# Swaps in an antibody Fv against DNA polymerase III subunit theta

The target was DNA polymerase III subunit theta from Enterobacterales.

Target sequence: MSHNIAARSKEERDKVNVDLAASGVAYKERLNMPVIAFEVQNQQPTHLQEYFVERLQFYRSVSAKYPKGADPIYAKKEDSK

Starting Fv (each chain numbered sequentially; H: marks heavy-chain residues, L: light-chain, and no prefix the target's): VH: QVQLQESGPGLVKPSETLSLTCTVSGFDMKFWDVHWVRQAPGKGLEWLGVIDSEGNASYNTPFTSRLTISVDTSKNQFSLKLSSVTAADTAVYYCARDMFNALTHWGQGTLVTVSS VL: EIVLTQSPDFQSVTPKEKVTITCRASQSVSYNLHWYQQKPDQSPKLLIKHAKYLQSGIPSRFSGSGSGTDFTLTINSLEAEDAATYYCQQASGGISTFGQGTKLEIK

Predicted structure:
């Protein structure tokens, strides 16, 4: 149980970190927080910068399905009280 | 391994419609946009438009009435149609994939000549 | 429409010299400006993205600078293979434009 955390290859760990960076960008974008996506991309390992783009586009597509703060769905909820 | 390749007729008659296909490979097109750029002989680059995998397109202003860009994800293809062509539309036509609007990968280009 | 004006239109240069090409935008494009190299009968090749970031595989003698409206491409110690036409491109607002090009020839 305690002595072996499943060792990931460096490549797998780097992909996890890139994936987290991409999800963080999409999260900040959804909340109108300051973020510059190409700057975050440039911080990623060069060979994973396309992977970053694909993960970012995935998280953006998921984020677009959620209502935003000013979405009419929120206004309708408040009005119906 | 990212590849884009333009294809279509090399000769088109005036007033007809120019049709081109960009066949792509080496990437999942659902995550990437494709641009069309042309270059008249001896002239500079002219941006025509961009399309995403869902078919949402934006066009350079002079072309909004004549240009249609489309996508067929089942065939790994992007297409361009330019209607009512004249000799001024003679050019090498490129498709290109962007990364944050920088065009990182280009096709080899295909020459289209508009002539009677 | 955002117009990009390059300077010079043409320059004949000696190998190993420093070459500077400018691109001026008619309104601010922030950092959304990219530089391309095109050799005769070839597709354009991306050199610099977002004003200053060197594209993978491009020699370090190429660099870019600027923001807003004034941008510069620098070739530090020109090589013979750098004889080409250079274009800037902006992509603000969903519509893109290119500069008119700068042709470099070797003396």
């Amino acid at each position: 149980m305690s002595h072996n955390i499943a060792a990931r290859s460096k490549e797998e760990r780097d992909k996890v970190n890139v994936d987290l960076a991409a999800s963080g960008v999409a999260y900040k974008e959804r909340l109108n927080m300051p973020v510059i996506a190409f700057e975050v991309q440039n911080q990623q390992p060069t060979h994973l910068q396309e992977y970053f783009v694909e993960r970012l586009q995935f998280y953006r597509s998921v984020s677009a399905k959620y209502p935003k703060g000013a979405d009419p769905i929120y206004a309708k909820k408040e009005d119906s009280k | 391994q990212v590849q884009l390749q333009e294809s279509g007729p090399g000769l088109v008659k005036p007033s007809e419609t120019l049709s081109l296909t960009c066949t792509v490979s080496g990437f999942d097109m659902k995550f990437w946009d494709v641009h069309w750029v042309r270059q008249a002989p001896g002239k500079g680059l002219e941006w025509l438009g961009v399309i995403d995998s869902e078919g949402n397109a934006s066009y350079n202003t002079p072309f909004t009435s004549r240009l249609t860009i489309s996508v067929d994800t089942s065939k790994n293809q992007f297409s361009l149609k330019l209607s009512s062509v004249t000799a001024a539309d003679t050019a090498v036509y490129y498709c290109a994939r962007d990364m944050f609007n920088a065009l990182t990968h280009w096709g080899q280009g295909t020459l289209v000549t508009v002539s009677s | 429409e955002i117009v990009l004006t390059q300077s010079p239109d043409f320059q004949s240069v000696t190998p190993k010299e420093k070459v500077t090409i400018t691109c001026r935008a008619s309104q601010s494009v922030s950092y959304n400006l990219h530089w391309y190299q095109q050799k005769p009968d070839q597709s354009p090749k991306l050199l610099i993205k977002h004003a200053k970031y060197l594209q993978s595989g491009i020699p370090s003698r190429f660099s870019g600078s600027g923001s807003g409206t004034d941008f510069t491409l620098t070739i530090n110690s020109l090589e013979a293979e750098d004889a080409a036409t250079y274009y800037c491109q902006q992509a603000s607002g969903g519509i893109s434009t290119f500069g008119q090009g700068t042709k470099l020839e070797i003396k």

All structures and binding effects were computed, and none was measured.

## The heavy-chain CDR3 and CDR2 loops

Design 1 made the swap H:M99N in CDR-H3, where the methionine lay against Gln41, Glu50 and Val53. The variant probably bound better than the start, by prediction, and became the working design. H:Asn99 gave up that packing and hydrogen-bonded to Gln41. A short amide may have suited this partly polar spot better than a flexible, nonpolar chain.

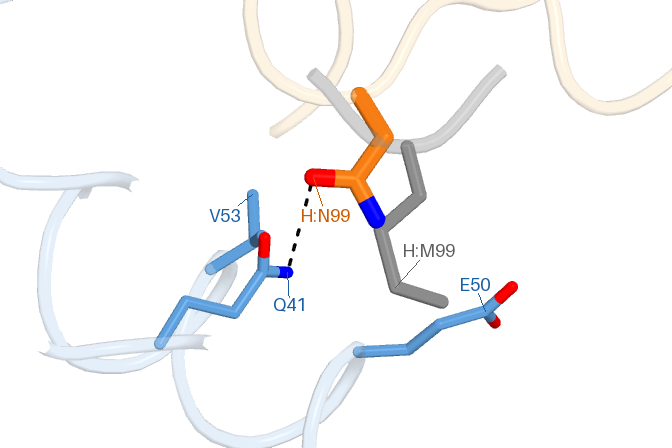
H:M99N, with the old side chain in gray, the new one in orange, and target residues Gln41, Glu50 and Val53 in blue. In every panel, a dashed line is a polar contact in that particular model; only those that persist from model to model count as bonds in the text.

Design 2 tried H:S53F at a CDR-H2 serine with no lasting hold on the target. Compared with the working design, it produced about equivalent predicted binding and was not kept. The ring found no stable partner either. In a shifted pose, H:Asp33 gained a salt bridge to Lys81 while H:Phe31 left Phe58, changes that may have offset each other.

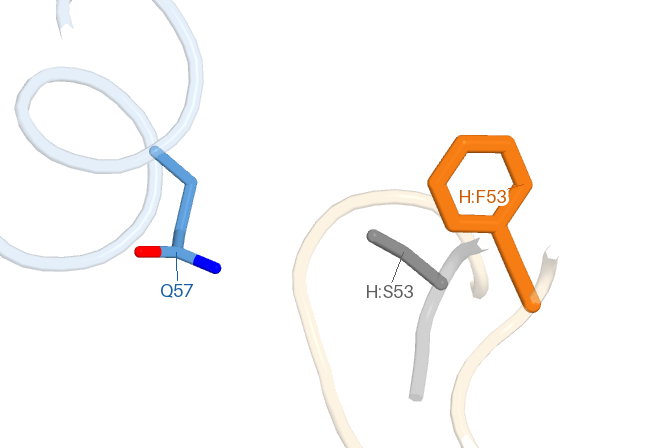
H:S53F with target residue Gln57.

Design 3 paired H:D52N with H:S53K, at CDR-H2 positions that both lacked a consistent target partner. Versus the working design, it was predicted to bind about equally well, and neither swap was retained. The new side chains stayed unengaged, which may explain why the change in charge mattered little. H:Phe31 again lost Phe58.

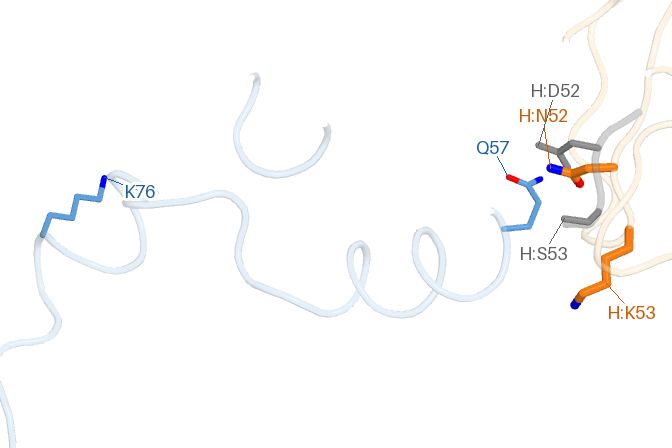
H:D52N and H:S53K with target residues Gln57 and Lys76.

Design 4 replaced the same unengaged serine through H:S53N. In the modelled complex this was a roughly affinity-neutral change, so serine stayed. H:Asn53 only grazed Gln57, apparently too lightly to matter.

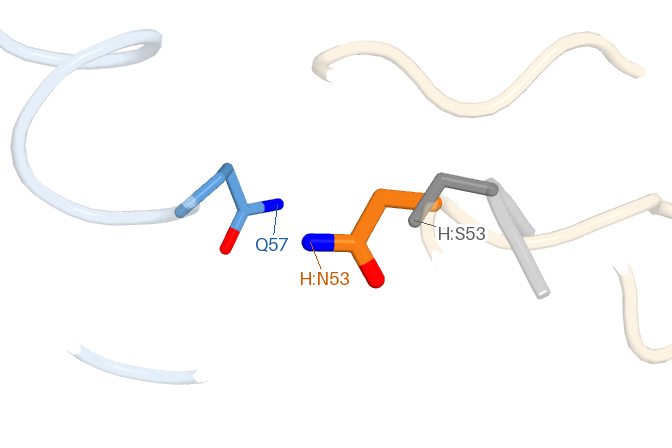
H:S53N with target residue Gln57.

## The CDR1 loops and the edge of CDR-L2

Design 5 combined H:F31L and L:S56N. In CDR-H1, H:Phe31 had rested on the helical residues Glu54, Gln57 and Phe58, while L:Ser56 in CDR-L2 brushed Thr46. Predicted affinity diminished versus the working design, and the pair was dropped. The pose moved, H:Leu31 held only Glu54, and L:Asn56 still brushed Thr46. Losing the broad aromatic face was a plausible cause, though the swaps were not tested apart.

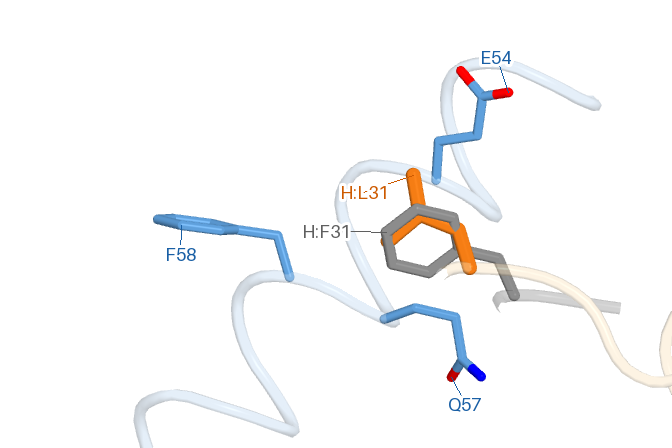
H:F31L with target residues Glu54, Gln57 and Phe58.

Design 6 used H:F31Y to add a hydroxyl to the ring lying on Glu54, Gln57 and Phe58. The computed verdict was essentially unchanged binding, and phenylalanine remained. Tyrosine covered the same residues despite a shift in pose, suggesting that the ring did the work and the hydroxyl added little.

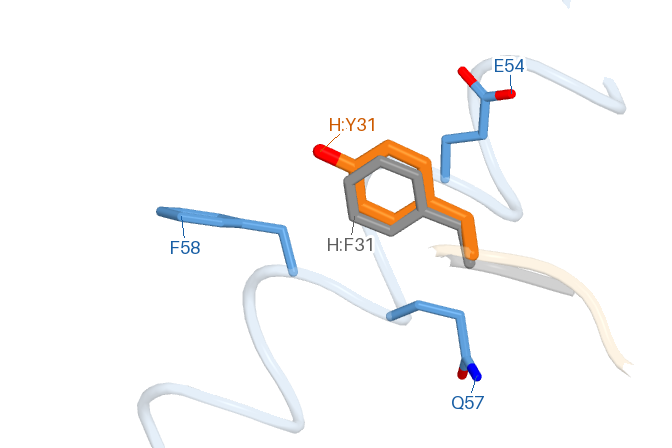
H:F31Y with target residues Glu54, Gln57 and Phe58.

Design 7 introduced L:Y31D in CDR-L1, where the tyrosine just reached Phe38. The variant was expected to bind about as well as the working design and was set aside. The pose shifted, L:Asp31 sat near the likewise negative Glu39, and L:Tyr53 stopped packing against that glutamate. Any repulsion was apparently mild, and the old ring seemed dispensable.

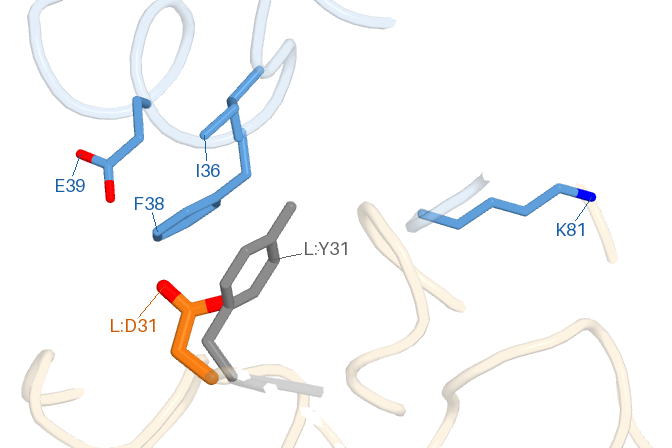
L:Y31D with target residues Ile36, Phe38, Glu39 and Lys81.

## The CDR3 loops and the CDR-L2 tyrosine

Design 8 made H:D98E, lengthening a CDR-H3 aspartate that had no regular target contact. It produced modelled binding comparable to the working design's and was not adopted. Although the pose moved, the glutamate kept the same charge and also found no partner, which probably explained the indifference.

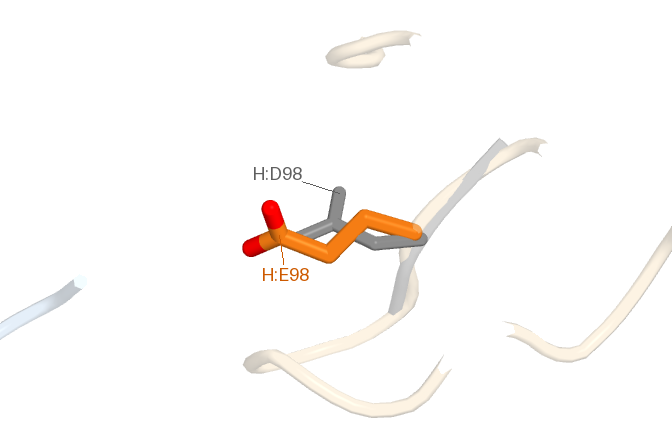
H:D98E, with no target residue near enough to be drawn.

Design 9 tested L:Y53W. This CDR-L2 tyrosine lay against Phe38, Glu39 and Asn42, and hydrogen-bonded to Glu39. Versus the working design, the swap was predicted to bind worse, so tyrosine stayed. Tryptophan kept Phe38 and Asn42 in an altered pose but lost Glu39 altogether. The missing hydrogen bond, the bulkier ring or both may have been responsible.

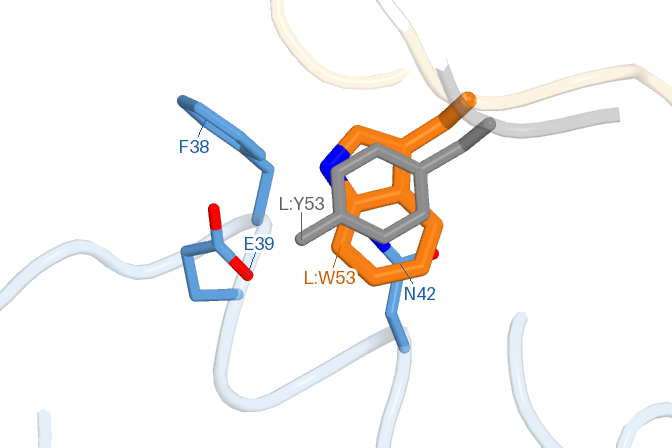
L:Y53W with target residues Phe38, Glu39 and Asn42.

Design 10 made H:N101G at a CDR-H3 asparagine with no persistent target contact. In the computed complex this was an affinity-enhancing change, and it joined H:M99N in the working design. Glycine had no stable contact either, so the contacts did not explain the gain. The pose shifted, and glycine's backbone freedom may have let the loop settle more comfortably.

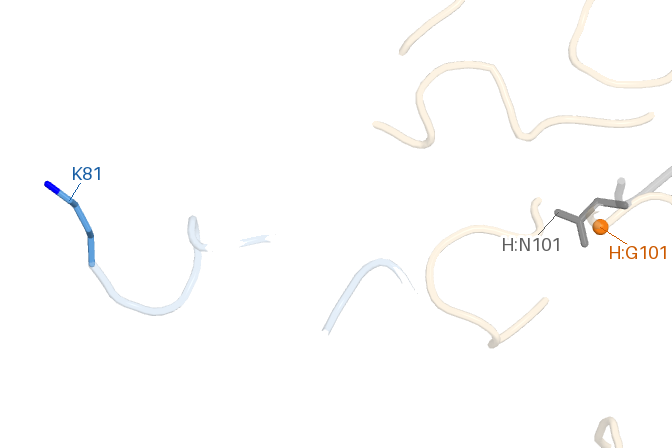
H:N101G with target residue Lys81.

Design 11 placed L:G94W in CDR-L3, at a glycine that did not reliably meet the target. Predicted affinity fell below that of the working design, and the swap was discarded. The tryptophan merely skimmed Tyr74 as the pose changed. Its bulk, or the loss of glycine's flexibility, may have disturbed the fit for little packing in return.

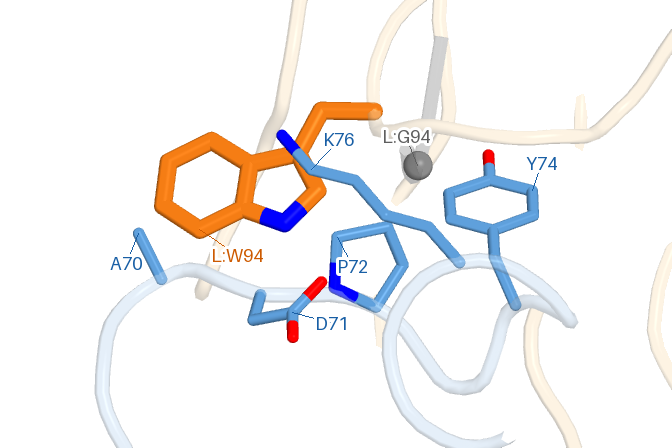
L:G94W, with the old binder laid onto the new pose, and target residues Ala70, Asp71, Pro72, Tyr74 and Lys76.

Design 12 combined H:F100L and H:T104D in CDR-H3. H:Phe100 had spanned Ala37, Phe38, Gln41, Phe52, Val53 and Leu56, whereas H:Thr104 had no settled partner. The verdict was improved predicted binding, and both swaps entered the working design. H:Leu100 kept only Ala37, Phe38 and Gln41, and H:Asp104 came near the like-charged Glu50, neither an obvious benefit. However, the pose shifted: H:Asp33 gained a hydrogen bond to Gln57 and the framework residue L:Lys49 met Phe38, while L:Tyr53 lost its packing on Glu39. This reseating may have outweighed the local costs, but neither swap could be credited alone.

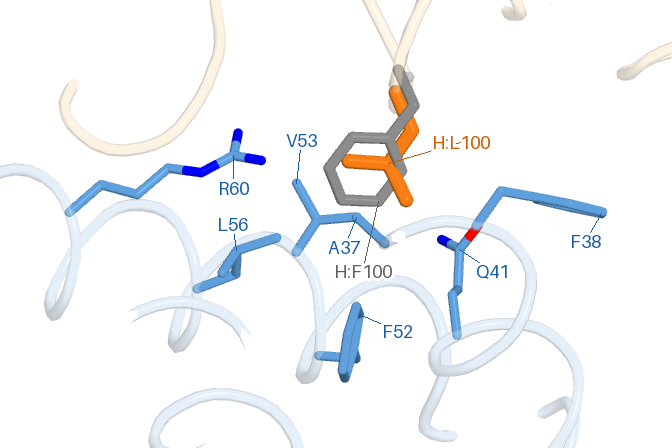
H:F100L with target residues Ala37, Phe38, Gln41, Phe52, Val53, Leu56 and Arg60.

Design 13 joined H:D28S to the reversion H:N99M. H:Asp28 in CDR-H1 had lightly touched Glu54, and H:Asn99 had hydrogen-bonded to Gln41. By prediction, the variant probably bound worse than the working design, and it was not kept. H:Ser28 still grazed Glu54, while H:Met99 leaned on Glu50 without bonding to Gln41. That lost bond was a reasonable suspect, although this pair could not establish it.

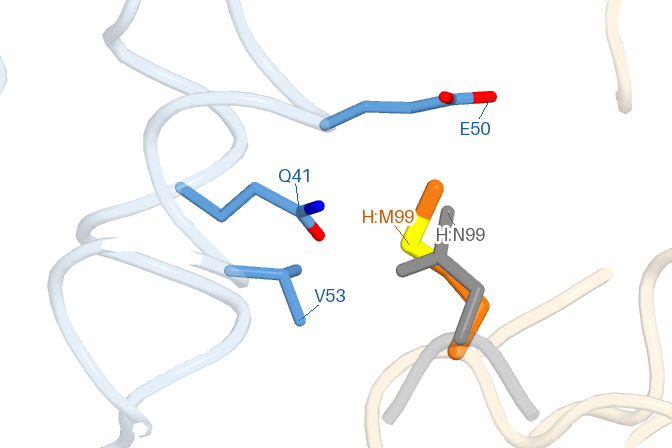
H:N99M with target residues Gln41, Glu50 and Val53.

Design 14 made H:L100H and L:Y53S. The leucine had sat against Ala37, Phe38 and Gln41, and the tyrosine against Phe38 and Asn42. Compared with the working design, the pair produced far looser predicted binding and was rejected. The complex could not be modelled reliably, so no new contacts could be read. Making both of these Phe38 partners more polar may have stripped its hydrophobic cover, with each swap's share unknown.

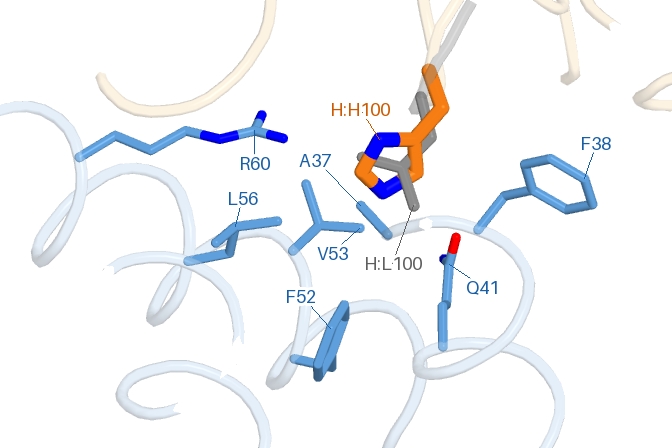
H:L100H with target residues Ala37, Phe38, Gln41, Phe52, Val53, Leu56 and Arg60.

## CDR-H2 and the Gln41 contact

Design 15 tried H:S58T at a CDR-H2 serine without a regular target partner. Predicted affinity stayed near that of the working design, which was left as it was. Threonine was just as unengaged, so its extra methyl group presumably had nothing to press against.

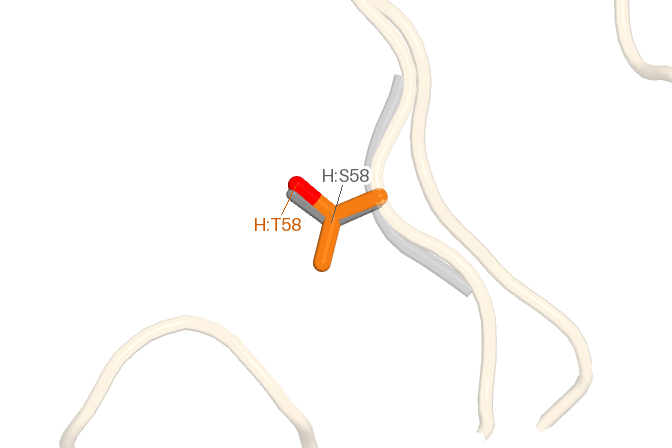
H:S58T, with the old binder laid onto the new pose and no target residue near enough to be drawn.

Design 16 repeated H:S53F on the updated working design, where the serine still had no lasting contact. The computed verdict was again little change in binding, and the swap was left out. The pose moved but the ring gained no firm contact, consistent with a position outside the binding surface.

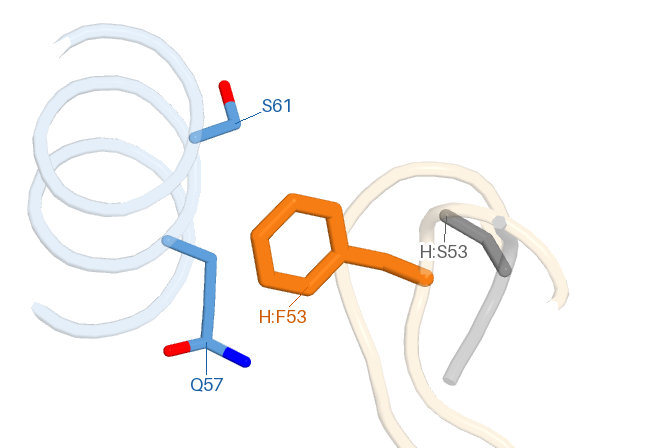
H:S53F with target residues Gln57 and Ser61.

Design 17 made H:N99M alone, replacing the asparagine bonded to Gln41. The variant was predicted to bind worse than the working design, so asparagine stayed. Methionine rested on Glu50 in a shifted pose, and the hydrogen bond was gone. This isolated reversion agreed with design 1 and supported a preference for a polar partner to Gln41.

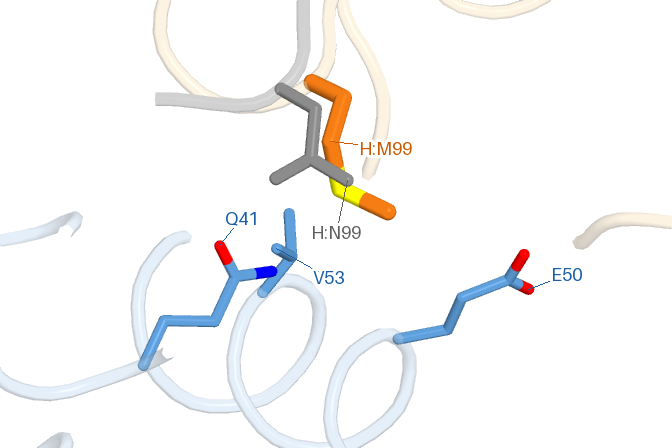
H:N99M with target residues Gln41, Glu50 and Val53.

## The whole interface

Design 12 was the best overall, carrying H:M99N, H:F100L, H:N101G and H:T104D. It was predicted to bind far better than the start, with a confidently modelled interface.

Final sequence: VH: QVQLQESGPGLVKPSETLSLTCTVSGFDMKFWDVHWVRQAPGKGLEWLGVIDSEGNASYNTPFTSRLTISVDTSKNQFSLKLSSVTAADTAVYYCARDNLGALDHWGQGTLVTVSS VL: EIVLTQSPDFQSVTPKEKVTITCRASQSVSYNLHWYQQKPDQSPKLLIKHAKYLQSGIPSRFSGSGSGTDFTLTINSLEAEDAATYYCQQASGGISTFGQGTKLEIK

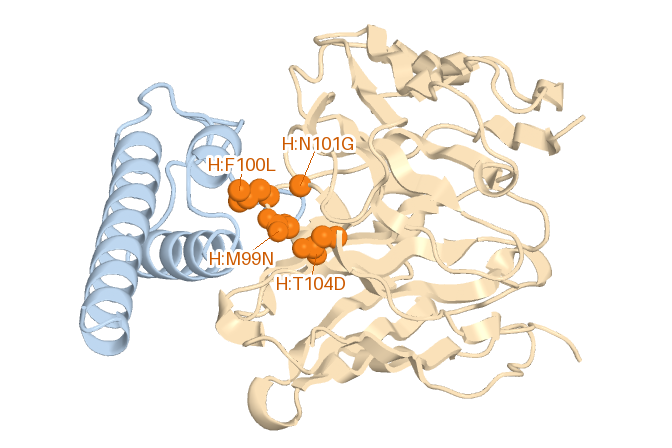
The final complex, with the target in pale blue, the binder in pale orange, and side chains that differ from the start as orange spheres.

The predictions favored a binder that surrounded the target's Phe38, here with H:Leu100, L:Lys49, L:His50 and L:Tyr53. Position H:100 appeared to suit a hydrophobic side chain, and L:53 preferred tyrosine to tryptophan. Along the helical stretch from Glu50 to Phe58, aromatics supplied the packing: phenylalanine or tyrosine at H:31, and the never-varied H:Trp32, which also hydrogen-bonded to Glu54.

The best-supported polar preference was asparagine at H:99, facing Gln41. H:Arg97 formed a salt bridge with Glu50 and H:Asp33 bonded to Gln57, though neither was varied. Glycine was favored at H:101, while H:Leu100 and H:Asp104 were supported only as a pair. CDR-H2 swaps offered no predicted gain. The predictions argued against methionine at H:99, tryptophan at L:94, leucine at H:31 together with L:S56N, and above all polar replacements at H:100 and L:53 at once.